The target was small ribosomal subunit protein uS10c: MASNQQLKIRIQLRSYDSSLLENSCEQIIEAAKRTDATAVGPIPLPTKKKIYCVLRSPHVDKDSREHFEIRVHRRIIDLYLPSSKTIDTLTRLDLPAGVDVEVKL

The starting binder was a nanobody, numbered sequentially along its chain: QLQLVESGGGLVQAGGSLRLSCTASGRSYTMGWFRQGPGKEREFVARIVIIGDLTYYADSVKGRFTISRDNAKNTLYLQMNSLKSEDTAVYYCAASNSIIVRYEYNYSSWGKGTRVTVSS

Modelled complex:
Amino acid sequence: MASNQQLKIRIQLRSYDSSLLENSCEQIIEAAKRTDATAVGPIPLPTKKKIYCVLRSPHVDKDSREHFEIRVHRRIIDLYLPSSKTIDTLTRLDLPAGVDVEVKL
Amino acid sequence: QLQLVESGGGLVQAGGSLRLSCTASGRSYTMGWFRQGPGKEREFVARIVIIGDLTYYADSVKGRFTISRDNAKNTLYLQMNSLKSEDTAVYYCAASNSIIVRYEYNYSSWGKGTRVTVSS
Repeated sequence: MASNQQLKIRIQLRSYDSSLLENSCEQIIEAAKRTDATAVGPIPLPTKKKIYCVLRSPHVDKDSREHFEIRVHRRIIDLYLPSSKTIDTLTRLDLPAGVDVEVKL
Repeated sequence: QLQLVESGGGLVQAGGSLRLSCTASGRSYTMGWFRQGPGKEREFVARIVIIGDLTYYADSVKGRFTISRDNAKNTLYLQMNSLKSEDTAVYYCAASNSIIVRYEYNYSSWGKGTRVTVSS
């Protein structure tokens, strides 16, 4: 079991703020370009909707509840042939806290 | 969420060595060690990224601590040499699938911790 098969890394980004998301995608792509890895994307995924139910008063009454919809924007970036320098650069990025960046293994 | 179980803590004299282990229920992109000393905030100690086994250390432990992993056993290790009284802390194993692991909140899975006491 000696072969290394990490020729591709899939990165999923999520944010409530589409502007933060796009900026974060650009930083990842630039980091890949700077370290000679090939970036494909960002590829948009369907926006997820989250519905929150908020009570108007301390006493629970279903007729007094409010419903809010929040959209979670999503993007995928695939990195091909990432080097150790690529990984080091990505690990050290300072992205805003409102962007969640997950490596899909 | 990964399940993380630390072991190997104990009492050791200054200048001594200790090896901590953390068994994980699965794989993650990054695994690492944090510690919290008496009356202090929890601080980063070391991390290892699954790709290329890239390691990173806090300045206070560089040259004395070595992080490593056994992929077959899903086990993370921290070899602590030349221990000092300032290394006394509860050591926590942590894991993250976030590509960004700059901050403590980037780690989504945590163990319960193992206590290390370094006597002078």

All structures and effects on binding described here were computed predictions, not measurements.

## Step 1: Y103H

The mutation Y103H replaced binder Tyr103, which had no stable contact with the target. It left predicted binding about the same, so the starting design remained the current lead. His103 found no lasting partner either, which suggested that one unused ring had simply replaced another.

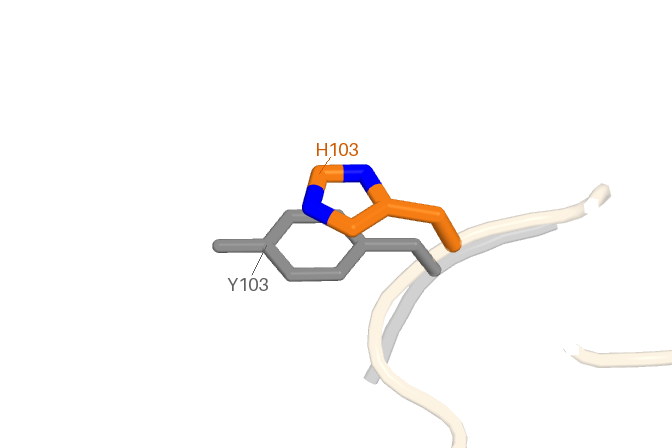
Y103H, with the old binder overlaid on the new pose, the old side chain gray and the new one orange; target residues, blue in close-ups, were too distant to draw. Each close-up shows one of several predicted models, with close polar atoms joined by dashes; only those that persist from model to model count as bonds in the text.

## Step 2: I51L

Binder Ile51 rested against target Gln6, Ile9 and Ile87, and I51L moved its branch point one carbon outward. The complex was predicted to form about as readily, and the mutation was not kept. The variant could not be placed reliably on the target, so its contacts were unknown, although leucine does preserve size and hydrophobicity.

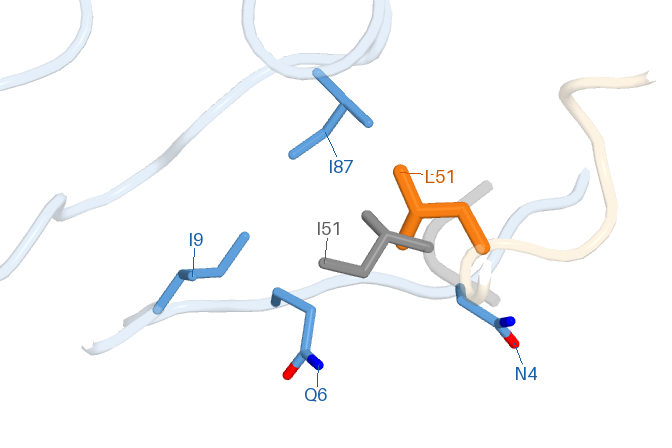
I51L beside target Asn4, Gln6, Ile9 and Ile87.

## Step 3: V49A

V49A trimmed binder Val49, which only grazed target Ile87. Under this mutation, predicted affinity went down, and valine stayed. The variant's pose was uncertain, and so light a contact did not readily explain the loss. Valine may have helped support the neighboring binder loop.

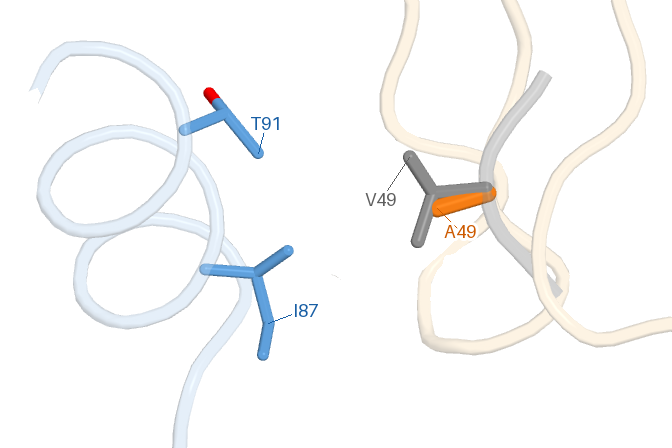
V49A near target Ile87 and Thr91.

## Step 4: Y56K

Binder Tyr56 formed a hydrogen bond with Asp88 on a target helix, and Y56K substituted a flexible, positively charged side chain. The modelled interaction was undermined, so tyrosine was retained. No dependable pose emerged. Lysine could in principle pair with aspartate, but the rigid ring may have positioned a hydrogen-bonding group more effectively.

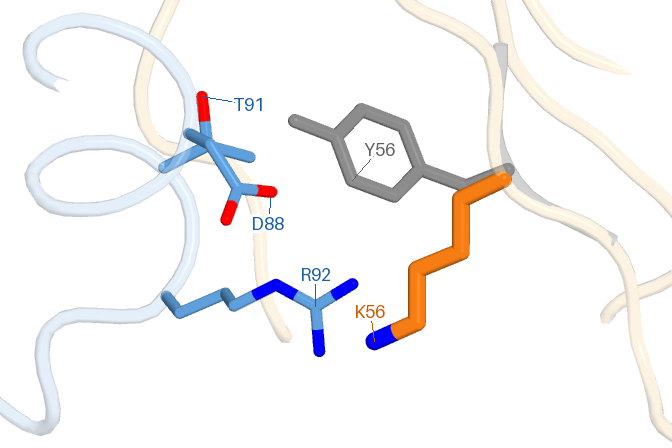
Y56K overlaid on the earlier design's pose, with target Asp88, Thr91 and Arg92.

## Step 5: Y103R

Y103R put arginine in place of binder Tyr103, which still lacked a consistent partner. The mutation strengthened predicted binding, and the variant became the current lead.

Arg103 formed a salt bridge with Asp94 in a target loop. Its reach and positive charge probably supplied what neither tyrosine nor histidine had. Contacts also shifted elsewhere: binder Tyr29 and Ile51 both gained target Leu105, while Ile51 left target Gln6 and Ile9, and binder Ile99 traded packing against target Val101 for Ile87.

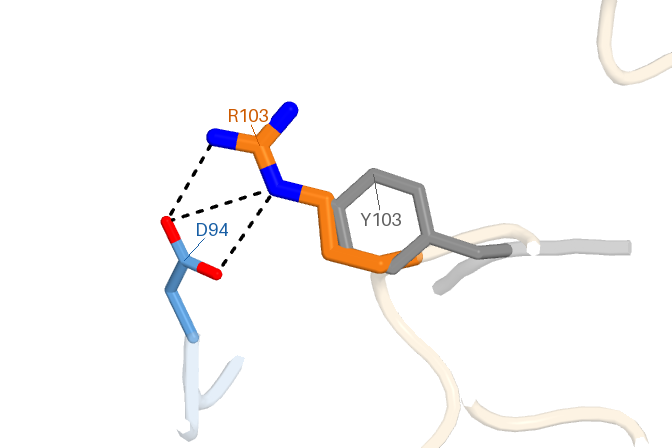
Y103R with target Asp94.

## Step 6: L54T

In the current lead, binder Leu54 lay against target Ile87. L54T made this side chain shorter and more polar. The complex was expected to form less readily, and leucine stayed. Thr54 held no persistent contact, and binder Ile100 also lost its packing against target Leu90. Leucine's longer hydrocarbon chain seemed necessary to reach this hydrophobic part of the helix.

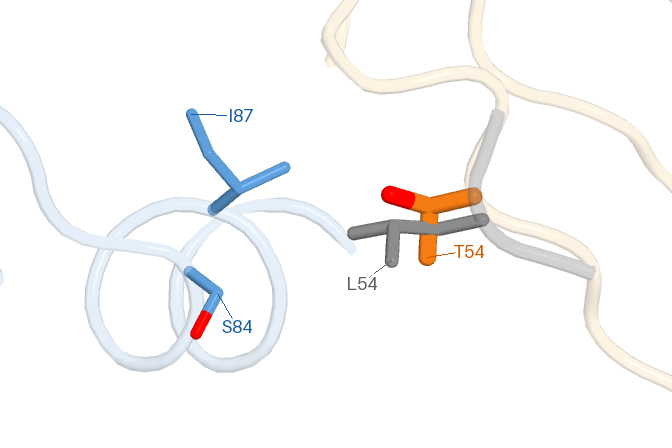
L54T near target Ser84 and Ile87.

## Step 7: Y105M

Binder Tyr105 hydrogen-bonded to the backbone of target Leu95 and lay against target Pro96 and Ala97. Under Y105M, computed affinity fell, and the mutation was dropped.

Met105 maintained none of those contacts. Elsewhere, binder Ile51 gained target Ile9 and binder Ile99 gained target Ile11, but binder Tyr29 and Ile51 lost target Leu105, and binder Ile100 lost target Ile28. A flexible chain with neither ring nor hydroxyl apparently fitted this target loop poorly.

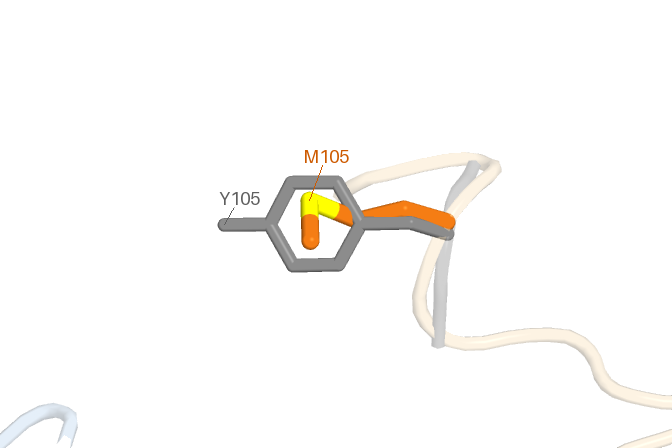
Y105M, with the old binder overlaid on the new pose and no target residue near enough to draw.

## Step 8: Y105R

Y105R exchanged the same binder tyrosine, with its contacts along target Leu95 to Ala97, for arginine. The predicted interaction was weakened, leaving the current lead in place.

Arg105 bonded to the backbone of target Leu95, touched Ala97 and added a salt bridge with Asp94, while binder Ile51 gained target Ile9. Packing against target Pro96 disappeared, however. Aromatic rings sit well against proline, and a bridge to an aspartate already paired with binder Arg103 may have been poor compensation.

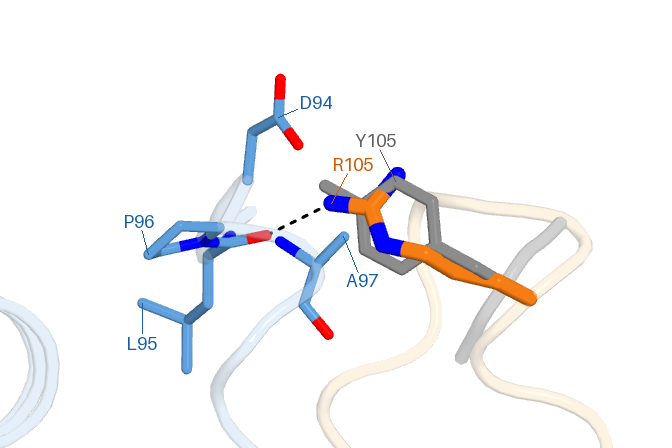
Y105R with target Asp94, Leu95, Pro96 and Ala97.

## Step 9: Y105F

Y105F removed only the hydroxyl from binder Tyr105, sparing the ring that met target Pro96 and Ala97. It weakened predicted binding and was not carried forward. Phe105 kept both packing contacts but lost the hydrogen bond to the backbone of target Leu95. Although binder Ile100 gained target Val101, the result suggested that the ring alone was insufficient and that the hydroxyl contributed too.

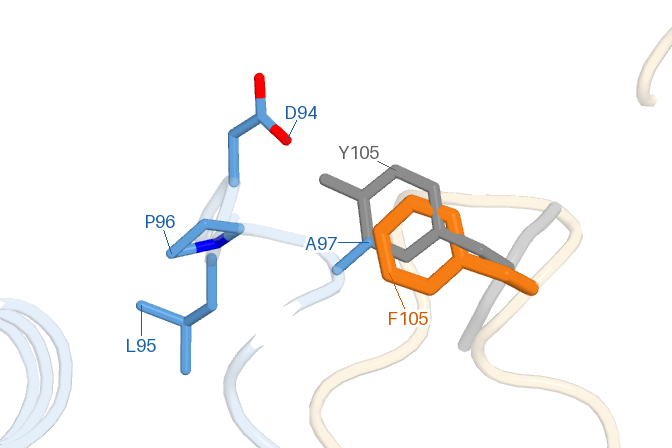
Y105F alongside target Asp94, Leu95, Pro96 and Ala97.

## Step 10: I100N

Binder Ile100 nestled among target Ile28, Leu90, Leu93 and Leu95, and I100N introduced a polar amide of similar size. The modelled complex formed less readily, so isoleucine was kept.

Asn100 only brushed target Leu93 and Leu95. Binder Ile99 gained packing and a backbone hydrogen bond with target Val101 but lost target Ile87. Binder Tyr29 and Arg102 also lost packing against target Leu105 and Arg92, respectively. The likely cause was that an amide gives up favorable bonds to water on entering a hydrophobic patch and gets little back.

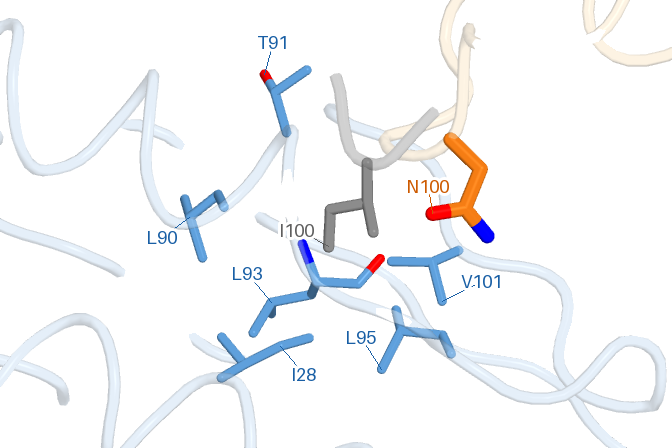
I100N amid target Ile28, Leu90, Thr91, Leu93, Leu95 and Val101.

## Step 11: N97R

Binder Asn97 engaged the target through a backbone-to-backbone hydrogen bond with Val103, on a strand. Under N97R, predicted affinity went up, and this variant, which also carried Y103R, became the current lead.

Arg97 preserved the backbone bond, formed salt bridges with target Asp100 and Glu102, and packed against the latter. It also came near the positive charge of target Arg14, but the two acidic partners presumably outweighed that repulsion. A position that had bound only through its backbone now used its side chain as well.

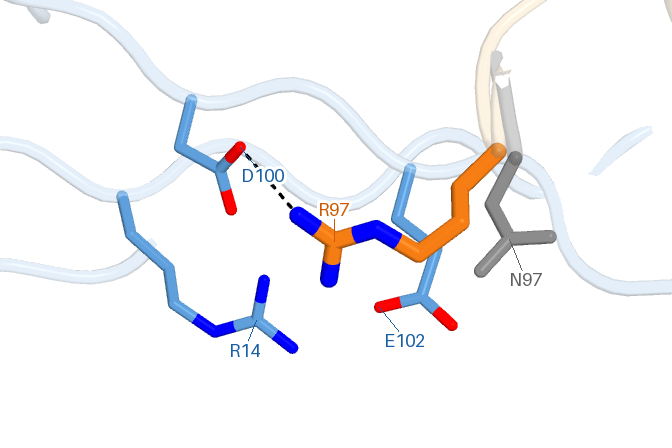
N97R with target Arg14, Asp100 and Glu102.

## Step 12: Y29I

Binder Tyr29 leaned on target Val103 and Leu105, and Y29I replaced its ring with a smaller, branched hydrocarbon. The computed interaction was reinforced, and the mutation joined the current lead. Ile29 touched the same two residues, while binder Ile100 gained target Val101. Isoleucine may have fitted the aliphatic surface more snugly, though its unchanged partners left the reason uncertain.

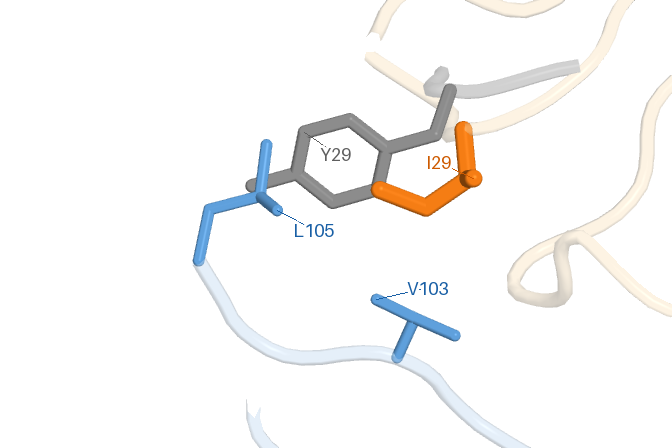
Y29I beside target Val103 and Leu105.

## Step 13: R102F

R102F altered binder Arg102, which lay along target Arg92, Leu93 and Asp94 and hydrogen-bonded to the Arg92 backbone. Predicted binding was essentially unchanged, and arginine stayed. Phe102 lost the hydrogen bond but covered the same three residues. Having enough bulk to lie along this stretch seemed to matter more than charge.

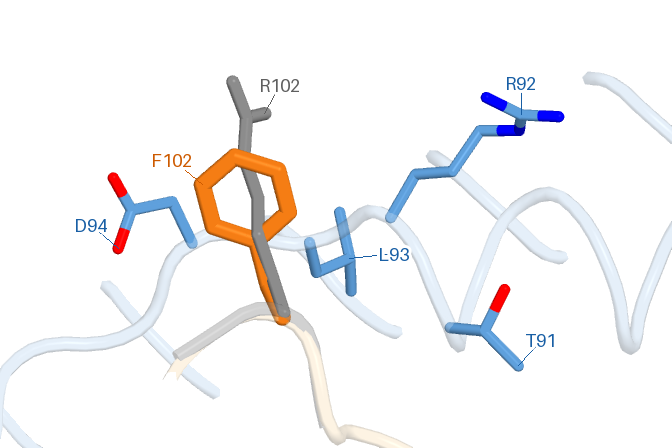
R102F with target Thr91, Arg92, Leu93 and Asp94.

## Step 14: V101T

Binder Val101 made only glancing contact with target Thr91, and V101T swapped one methyl group for a hydroxyl. The complex was expected to form about as readily, so the current lead stood.

Binder Thr101 hydrogen-bonded to target Thr91, as did binder Arg47, which also packed against it. Binder Ile99 gained target Ile87. The new hydrogen bonds may merely have replaced bonds to water, bringing little net benefit.

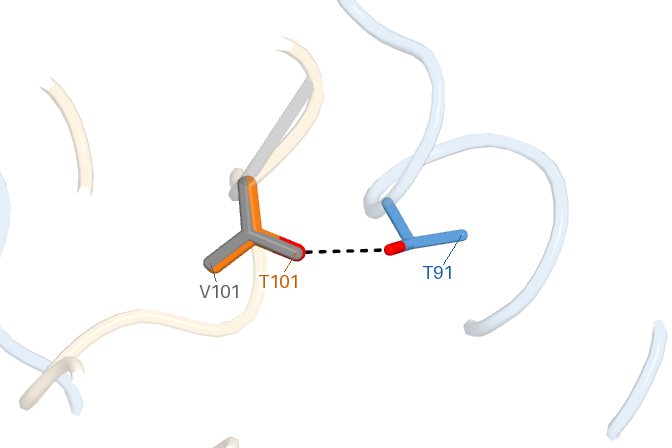
V101T next to target Thr91.

## Step 15: S108D

Binder Ser108 had no regular contact with the target. Under S108D, which added a negative charge, modelled affinity held roughly steady, and the mutation was not adopted. Asp108 likewise had no stable partner, so the position probably lay too far from the interface for this charge to count.

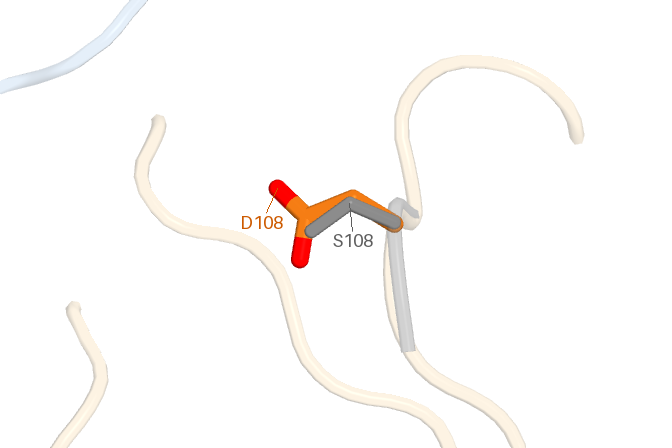
S108D, with no target residue close enough to draw.

## Step 16: R47V

R47V replaced binder Arg47, which just skimmed target Thr91, with a short hydrophobic residue. The predicted interaction suffered, and arginine was retained. Val47 had no lasting target contact, but losing so faint a touch hardly explained the result. Arginine may have supported nearby binder loops or contributed through its charge at longer range.

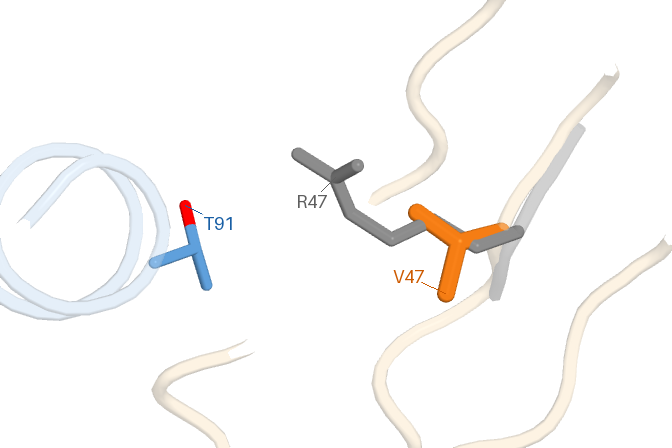
R47V near target Thr91.

## Step 17: Y105V

Y105V put a small, branched side chain in place of binder Tyr105, which still bonded to the backbone of target Leu95 and covered Pro96 and Ala97. The mutation weakened predicted binding and was discarded. Val105 reached only target Ala97. Together with methionine, arginine and phenylalanine, it suggested that this site favored both the hydrogen bond and the proline contact, which only tyrosine had combined.

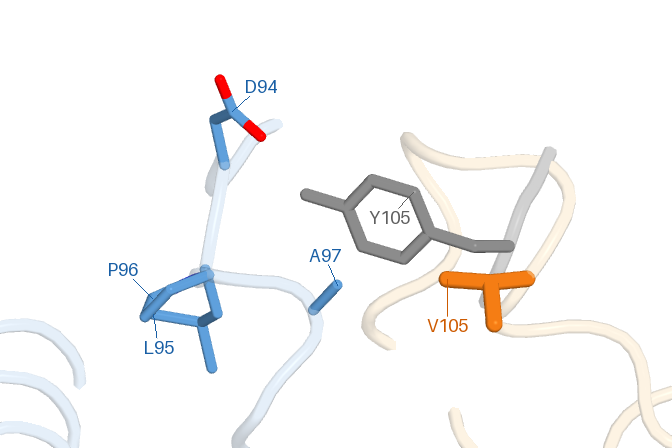
Y105V facing target Asp94, Leu95, Pro96 and Ala97.

## What the target favored

The best design carried Y29I, N97R and Y103R. It was predicted to bind far better than the starting nanobody, with a confidently modelled interface.

Its sequence was: QLQLVESGGGLVQAGGSLRLSCTASGRSITMGWFRQGPGKEREFVARIVIIGDLTYYADSVKGRFTISRDNAKNTLYLQMNSLKSEDTAVYYCAASRSIIVRREYNYSSWGKGTRVTVSS

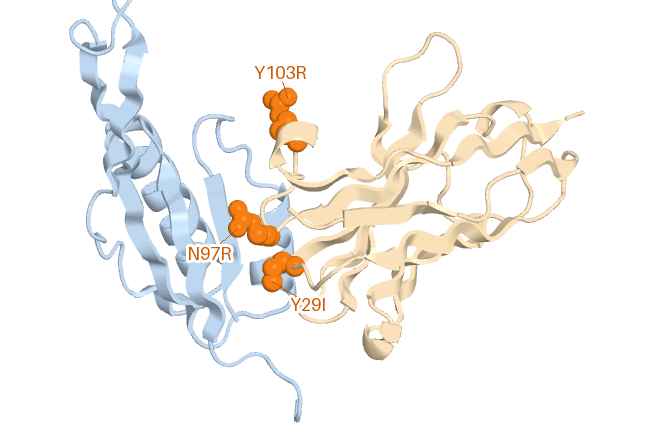
The whole final complex, with the target pale blue, the binder pale orange and the side chains changed by Y29I, N97R and Y103R as orange spheres.

The predictions favored a hydrophobic interface supplemented by well-placed charges. Binder Ile100 met target Ile28, Leu93, Leu95 and Val101, while binder Ile99 met target Leu90 and Val103. Binder Ile51 and Leu54 shared target Ile87, and at binder position 29, isoleucine suited target Val103 and Leu105 better than tyrosine did. Arginine was favored where an idle side chain could reach acidic residues: at binder position 97 for target Asp100 and Glu102, and at binder position 103 for target Asp94.

Tyrosine was preferred at binder position 56, where it bonded to target Asp88, and at 105, where it used both ring and hydroxyl on the target loop. Binder position 102 accepted either of two bulky residues, and 101 and 108 tolerated the polar substitutions tried.

The predictions argued against short polar residues at binder positions 54 and 100, against replacing binder Tyr56 or Tyr105 even with a complementary charge, and against shrinking binder Arg47 or Val49 merely because their target contacts looked slight.